Minibinder variants against a DUF4391 domain-containing protein

The target is a DUF4391 domain-containing protein from Bacteroidota.

Target sequence: MDIFDIPASARVGKVIPKNAFESYSNVKQKKLLTNLVARISWLYKLSPQTLNLKADEIKEIQIFKVELKIKEEIPLLLELIDKAIPYNIIFIIEKDTEIYLSTSVKHPHPLNENNSVIDWRFRTDWFQSNENKYSLNLKRNLDAVYHDFCNQLSGAPKMANKSLRDLVEYKQQLYTLEKEIEKLKASIANCKQFNRKVELNLRLNSVRDQLESLIKSPIMK

Starting binder sequence: GEAELEEARRELRAAVAELEARHPDGVVPVREYLVIMMRFSGNSALNDEEYDWVEERAEEAARRAQ

Folding the sequences together gives this model.
Amino acid sequence: MDIFDIPASARVGKVIPKNAFESYSNVKQKKLLTNLVARISWLYKLSPQTLNLKADEIKEIQIFKVELKIKEEIPLLLELIDKAIPYNIIFIIEKDTEIYLSTSVKHPHPLNENNSVIDWRFRTDWFQSNENKYSLNLKRNLDAVYHDFCNQLSGAPKMANKSLRDLVEYKQQLYTLEKEIEKLKASIANCKQFNRKVELNLRLNSVRDQLESLIKSPIMK
Amino acid sequence: GEAELEEARRELRAAVAELEARHPDGVVPVREYLVIMMRFSGNSALNDEEYDWVEERAEEAARRAQ
Repeated sequence: MDIFDIPASARVGKVIPKNAFESYSNVKQKKLLTNLVARISWLYKLSPQTLNLKADEIKEIQIFKVELKIKEEIPLLLELIDKAIPYNIIFIIEKDTEIYLSTSVKHPHPLNENNSVIDWRFRTDWFQSNENKYSLNLKRNLDAVYHDFCNQLSGAPKMANKSLRDLVEYKQQLYTLEKEIEKLKASIANCKQFNRKVELNLRLNSVRDQLESLIKSPIMK
Repeated sequence: GEAELEEARRELRAAVAELEARHPDGVVPVREYLVIMMRFSGNSALNDEEYDWVEERAEEAARRAQ
């Protein structure tokens, strides 16, 4: 099902065998591939040659469709594929008539340029494919196409006029604070000593204040 | 035309040959063939026969890996 209005010149339309990623997968990822994935399809290649758009940092964008046997979120499988492919990928994850979209900002691995290090993964909620509100604005250049798409997925409207790097850093800062809060809550729940519990609660309140401040005033400077 | 197809075919075949030369035991990760296909996709001179050939090489590598 085509949810983006992409020129035929960018069409690939090939099935990717699931075993293409086995050399990079751990036991859990192999089980998830077998149990959850029906088919992986390479739908489009967005490049200067296929779209007549210039490219700078984002050389190419691949569009993959992952058809699922069971409606589940598959971040570990998307991580596997993203790390194994040196191009930016937009994923369409599909079960029946529902889809969600995901893409990762990434950079080449310092020891093997054919592998990638993921900086941040954007995603949507699940939605009916005929109610798609997301688009690829195939104008200007590939960097702008990708940046705009990430902005649409980001859920951070205050960041719309900032760079893609700024958007990623904001998301990373939010994540770090949210993880610290989760760790403090677990520590408080397991803590037997009153004085230590008080210290942990003071730290928790401080981290919560930092998170609130970041949300109200992202990187506005 | 035929000259453009032959040049593109030669480039594709050379990329596959270089990949396979880096793996003298014949055990080539299937992902490497996918990356080559991504590199050459959208070349208007190439047709499905050249891509089918790359897929055949990838299938052979998968058999050797198992």

All structures and binding outcomes described here are computed predictions, not measurements.

Design 1 puts M37A and M38I into the starting binder, and its predicted affinity falls. Both mutations replace a long, flexible methionine in helix 2 with a side chain of shorter reach. Neither binder can be placed reliably on the target, so contacts cannot explain the drop. The start remains the working design.

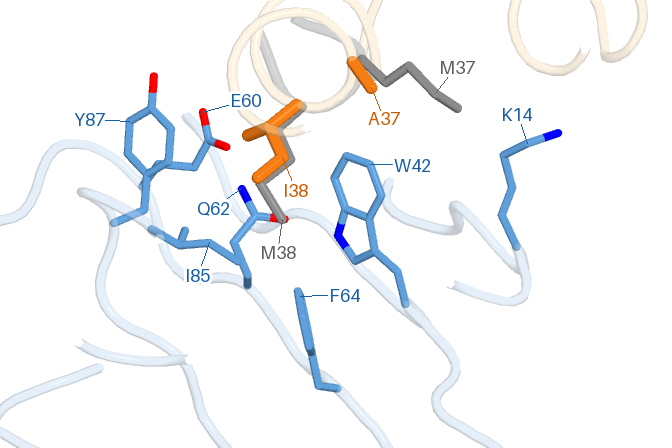
Binder mutations M37A and M38I, with old side chains in gray and new ones in orange, are shown with target residues in blue, including W42, F64, I85 and Y87. Only one of the repeated predictions is pictured each time, with dashes for its possible hydrogen bonds; the text goes by what most predictions agree on, which may be fewer bonds.

Design 2 carries G42D, and binding is expected to be essentially unaltered. The mutation gives a flexible binder loop a negative charge, but the binding position stays uncertain, leaving no contacts to compare. It is not kept.

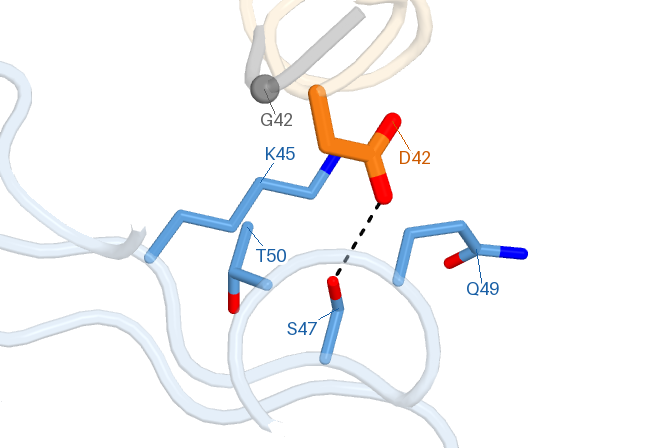
Binder G42D is shown with target K45, S47, Q49 and T50.

Design 3, with R39L, ranks below the working design for predicted binding. A charged side chain in helix 2 becomes hydrophobic, and without a dependable complex the reason for the loss is unclear. The binder keeps R39.

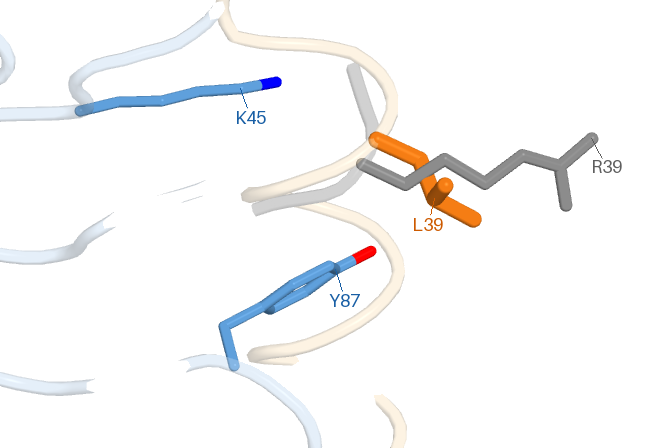
Binder R39L is shown with target K45 and Y87.

Design 4 makes S41A and is predicted to be a better binder. The complex now takes a defined arrangement, in which A41 of helix 2 rests against target W42 and forms a backbone hydrogen bond with target K45. Alanine is serine without the hydroxyl, so a plausible reading is that a small nonpolar group sits more comfortably beside the tryptophan ring. This becomes the working design.

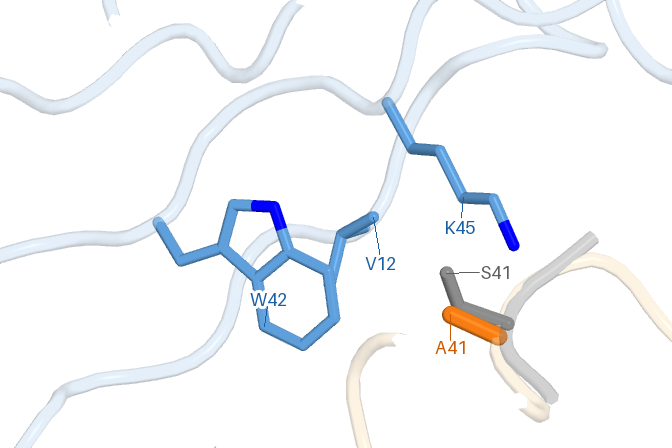
Binder S41A is shown with target V12, W42 and K45.

In design 5, P29S and V30L together are predicted to be neutral for binding. The binder's loop proline lies against target Y24, whereas serine only grazes S23 and Y24. At the start of helix 2, leucine keeps valine's contact with target A20 and also reaches N19. A loss and a gain may cancel, or neither may matter much. The pair is set aside.

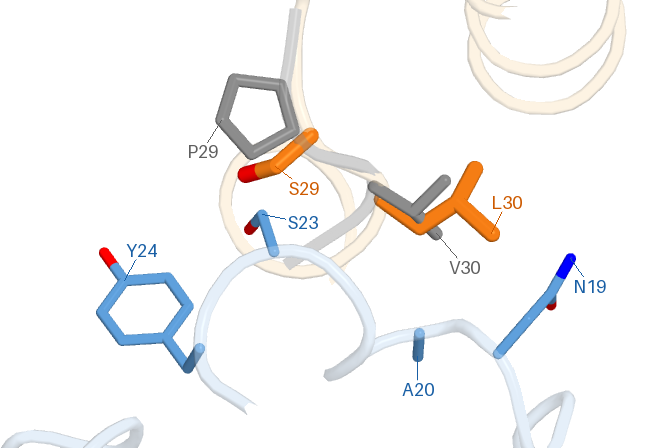
Binder P29S and V30L are shown with target N19, A20, S23 and Y24.

Design 6 carries M38V, and its predicted affinity sinks far below that of the working design. Binder M38 extends from helix 2 into a hydrophobic cluster of target W42, F64, I85 and Y87. With valine, the complex is no longer well defined. A short, branched side chain probably cannot fill the space that methionine threads into, and valine is also less at home in a helix. M38 stays.

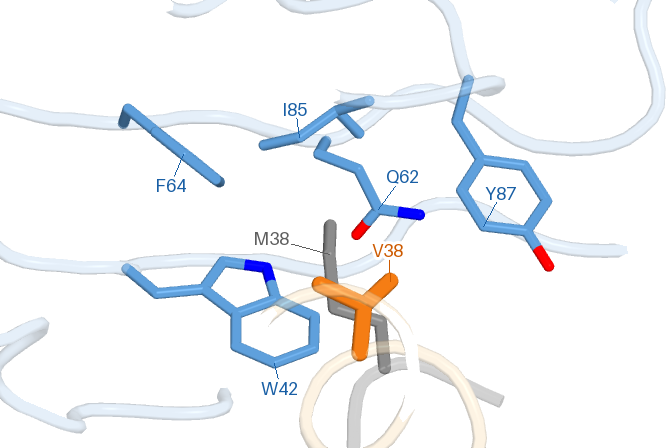
Binder M38V is shown with target W42, Q62, F64, I85 and Y87.

Given L34V and E55Q in design 7, binding is expected to be greatly diminished. Binder L34 in helix 2 nestles against target I16 and F21, while E55 in helix 3 just brushes target K14. The variant has no reliable placement. Shortening the leucine seems the likelier cause, since it could leave a gap between hydrophobic surfaces, but neither mutation is tested alone. Both are dropped.

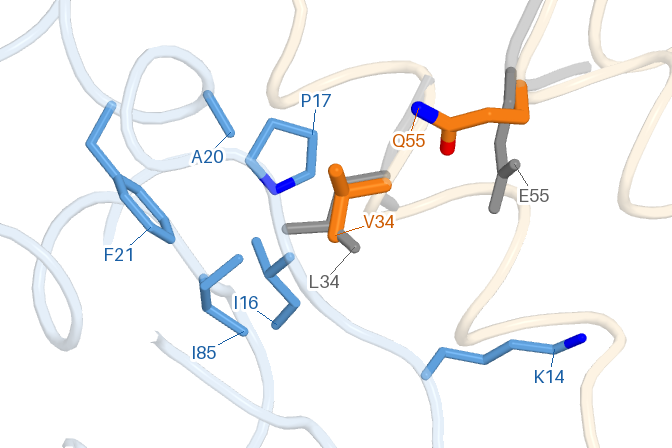
Binder L34V and E55Q are shown with target residues including K14, I16, P17 and F21.

Design 8 combines V30F and A41D and ranks lower than the working design for predicted binding. Binder V30 contacts target A20 and binder A41 contacts target W42, but after the mutations the fit becomes uncertain. Phenylalanine may be too bulky for its site, and aspartate would probably have to shed water to sit against the tryptophan. Either could be responsible, and neither is retained.

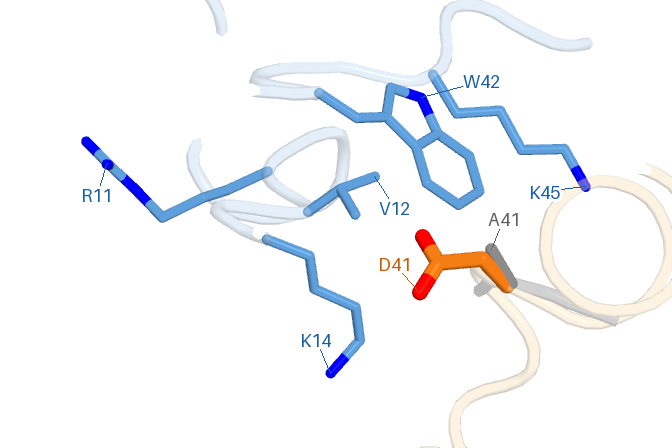
Binder A41D is shown with target R11, V12, K14, W42 and K45.

Design 9, with P29K and V30P, is predicted to be a much worse binder. In the working design, P29 meets target Y24 and V30 meets target A20, whereas the variant settles into no trustworthy arrangement. Moving the rigid proline one position along may reshape the entry to helix 2, although the added charge could also contribute. The working design is unchanged.

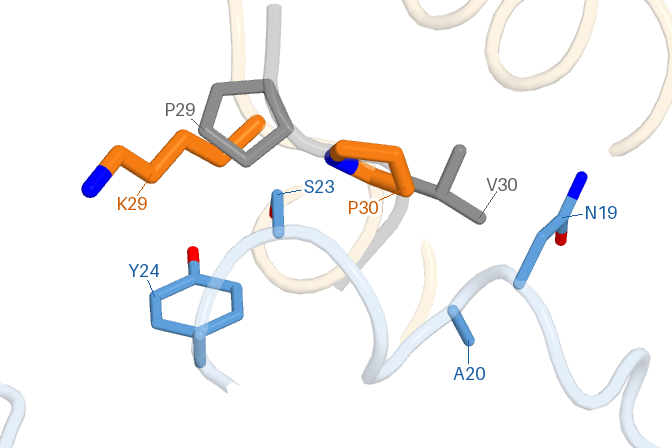
Binder P29K and V30P are shown with target N19, A20, S23 and Y24.

In design 10, V35L and S44R are predicted to benefit binding. Leucine in helix 2 keeps valine's contact with target P86 and extends to N114. Binder position 44, in helix 3, makes no lasting contact as either serine or arginine. Elsewhere, a hydrogen bond between the backbones of binder R31 and target A20 disappears. Leucine's longer reach and greater preference for helices may explain the gain, but the credit belongs to the pair. Both mutations enter the working design.

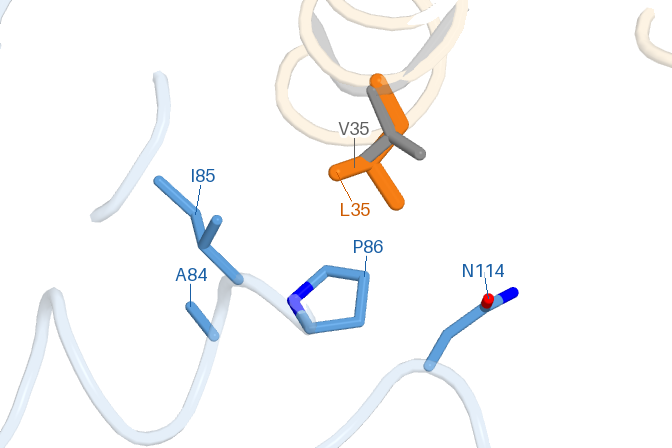
Binder V35L is shown with target A84, I85, P86 and N114.

Design 11 adds G42D and N47I, and its predicted affinity rises far above that of the working design. Where the loop glycine only skims target T50, aspartate lies against K45, Q49 and T50, forming a salt bridge with K45 and a hydrogen bond to target S47. In helix 3, binder N47 has no steady partner, but isoleucine leans on target K14, presumably along the lysine's hydrocarbon stem.

Binder L34 and M37 also gain contact with target W42. In exchange, target K14 loses its packing with M37 and a salt bridge with binder E55, a marginal contact earlier, and binder A41 loses its backbone hydrogen bond to K45. G42D alone is neutral in design 2, so any benefit from it may require a binder that is already seated, or the help of N47I. Both mutations are carried forward.

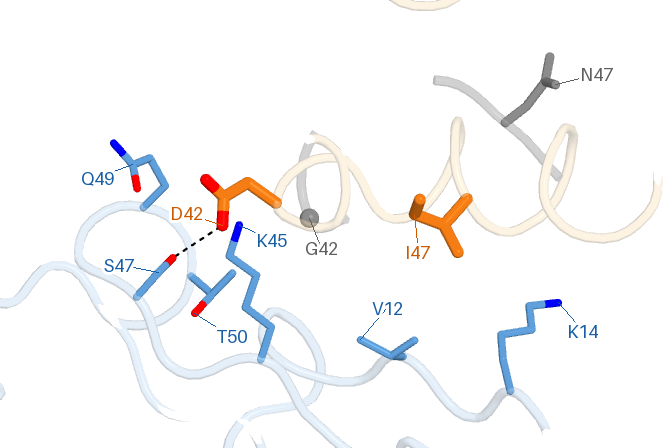
Binder G42D and N47I are shown with target residues including K14, K45, S47, Q49 and T50.

Given R31V and E55M in design 12, binding is expected to improve. Binder R31 in helix 2 lies along target Y24 and A84, with hydrogen bonds to Y24, N115 and the backbones of A84 and N114. Valine gives up those bonds, fits against target F21 and Y24, and restores the backbone hydrogen bond with A20. In helix 3, methionine settles onto target P17, which the glutamate hardly reaches.

New contacts also appear from binder P29, L35 and Y51 to target S23, I85 and V15, respectively. Nonpolar packing against the aromatic rings and the proline appears to outweigh the lost hydrogen bonds, though the two mutations cannot be judged separately. This becomes the working design.

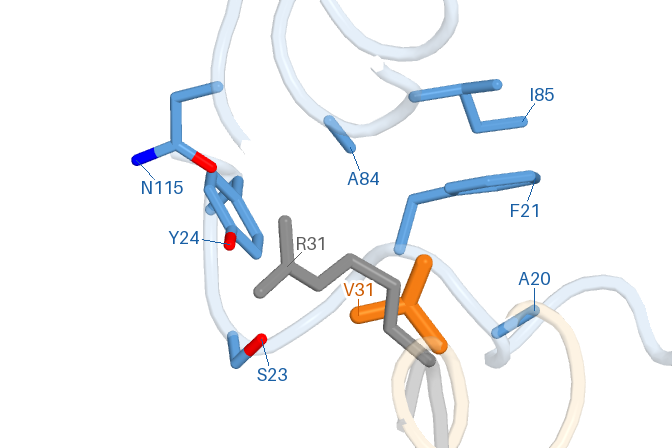
Binder R31V is shown with target residues including A20, F21, Y24, A84 and N115.

Design 13, with L34I and E59L, ranks about level with the working design for predicted binding. Isoleucine keeps the contact with target I16 but loses F21 and W42. In helix 3, binder position 59 trades a hydrogen bond to target N19 for nonpolar contact with P17. The new packing may offset what is lost. The working design keeps L34 and E59.

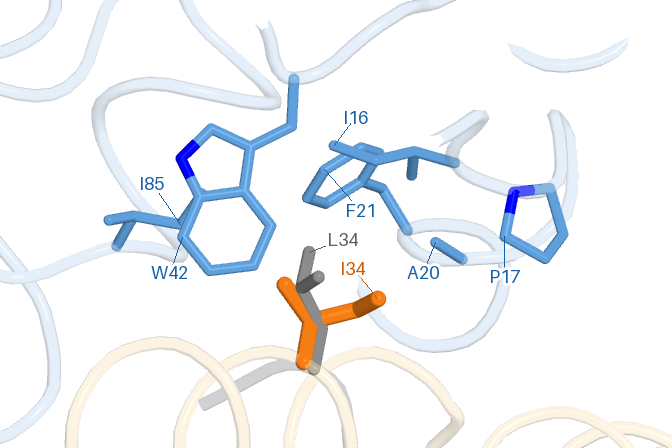
Binder L34I is shown with target residues including I16, F21 and W42.

Design 14 makes V30S and R44D and is predicted to be a worse binder. Serine still contacts target A20 but offers less nonpolar surface. Binder R44 only brushes target A8 and R11, and aspartate stays at the fringe of R11 without forming a salt bridge. Binder P29 and M37 lose their packing with target S23 and W42, respectively. The direct contacts explain little, so the cost may come from a shift in the overall fit. Neither mutation is kept.

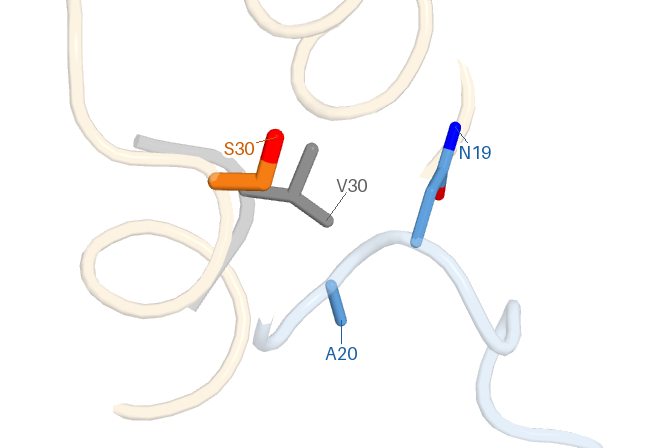
Binder V30S is shown with target N19 and A20.

In design 15, P29T and Y51I are predicted to be detrimental to binding. Binder Y51 in helix 3 lies across target K14, V15 and W42 and hydrogen bonds to the V15 backbone. Isoleucine, with neither ring nor hydroxyl, holds no steady contact. Threonine at binder position 29 also meets target S23 more loosely than proline does.

The surrounding interface rearranges. Binder V30 and A62 gain contact with target P17, and binder D52 forms a salt bridge with target K14. Meanwhile, binder V31 loses its hydrogen bond to target A20, D42 parts from T50, and I47 parts from K14. Removing the tyrosine is probably the larger cost, though it is not tested alone. Both mutations are dropped.

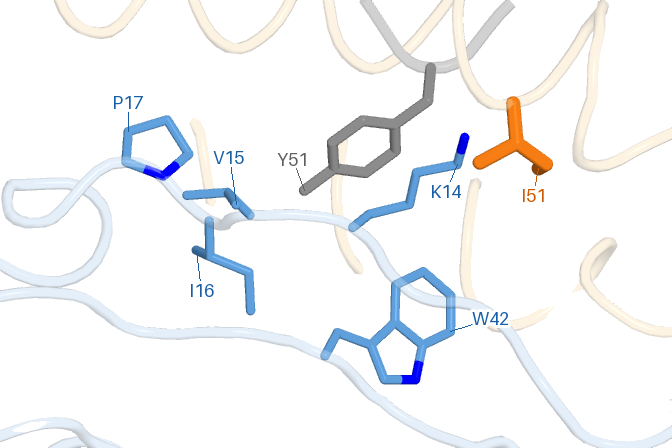
Binder Y51I is shown with target K14, V15, I16, P17 and W42.

Design 12 is the best of the series and ranks far above the start for predicted binding, with a confidently modelled interface. It carries R31V, V35L, S41A, G42D, S44R, N47I and E55M.

Final binder sequence: GEAELEEARRELRAAVAELEARHPDGVVPVVEYLLIMMRFADNRALIDEEYDWVMERAEEAARRAQ

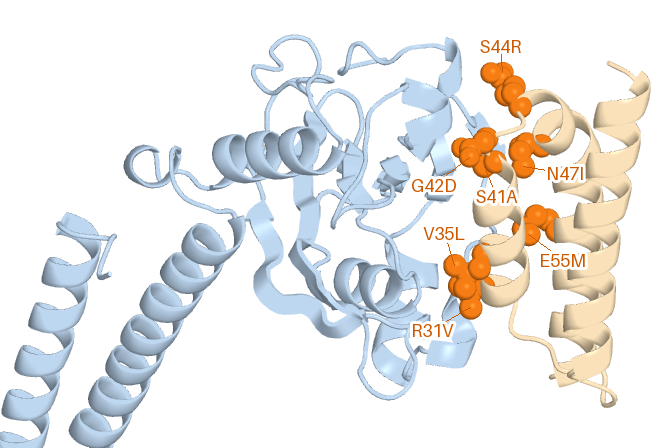
The final complex is shown with the target in pale blue, the binder in pale orange and the side chains that differ from the start as orange spheres.

Against this target, the predictions favor a nonpolar face on binder helix 2, with each side chain sized to its site. Long, flexible M38 reaches among target W42, F64, I85 and Y87, while small A41 and the nearby M37 help cover W42. Binder V31 and L34 meet the patch formed by target I16, F21 and Y24, and binder L35 meets target I85 and P86. Binder position 30 suits valine and appears to tolerate leucine.

Around that face, the favored design has an acidic loop residue at position 42, facing target K45 and S47. Helix 3 supplies Y51 for both packing and a hydrogen bond at target V15, along with hydrophobic I47 and M55 against target K14 and P17. Binder D48 adds a salt bridge to K14, while the hydrogen bond from binder E59 to target N19 seems replaceable.

The predictions most clearly disfavor valine at binder position 38, and they prefer alanine to serine at 41 and, in the starting binder, arginine to leucine at 39. Paired mutations give less certain warnings against valine at 34, aspartate at 41, removal of the tyrosine at 51, and phenylalanine, proline or serine at 30.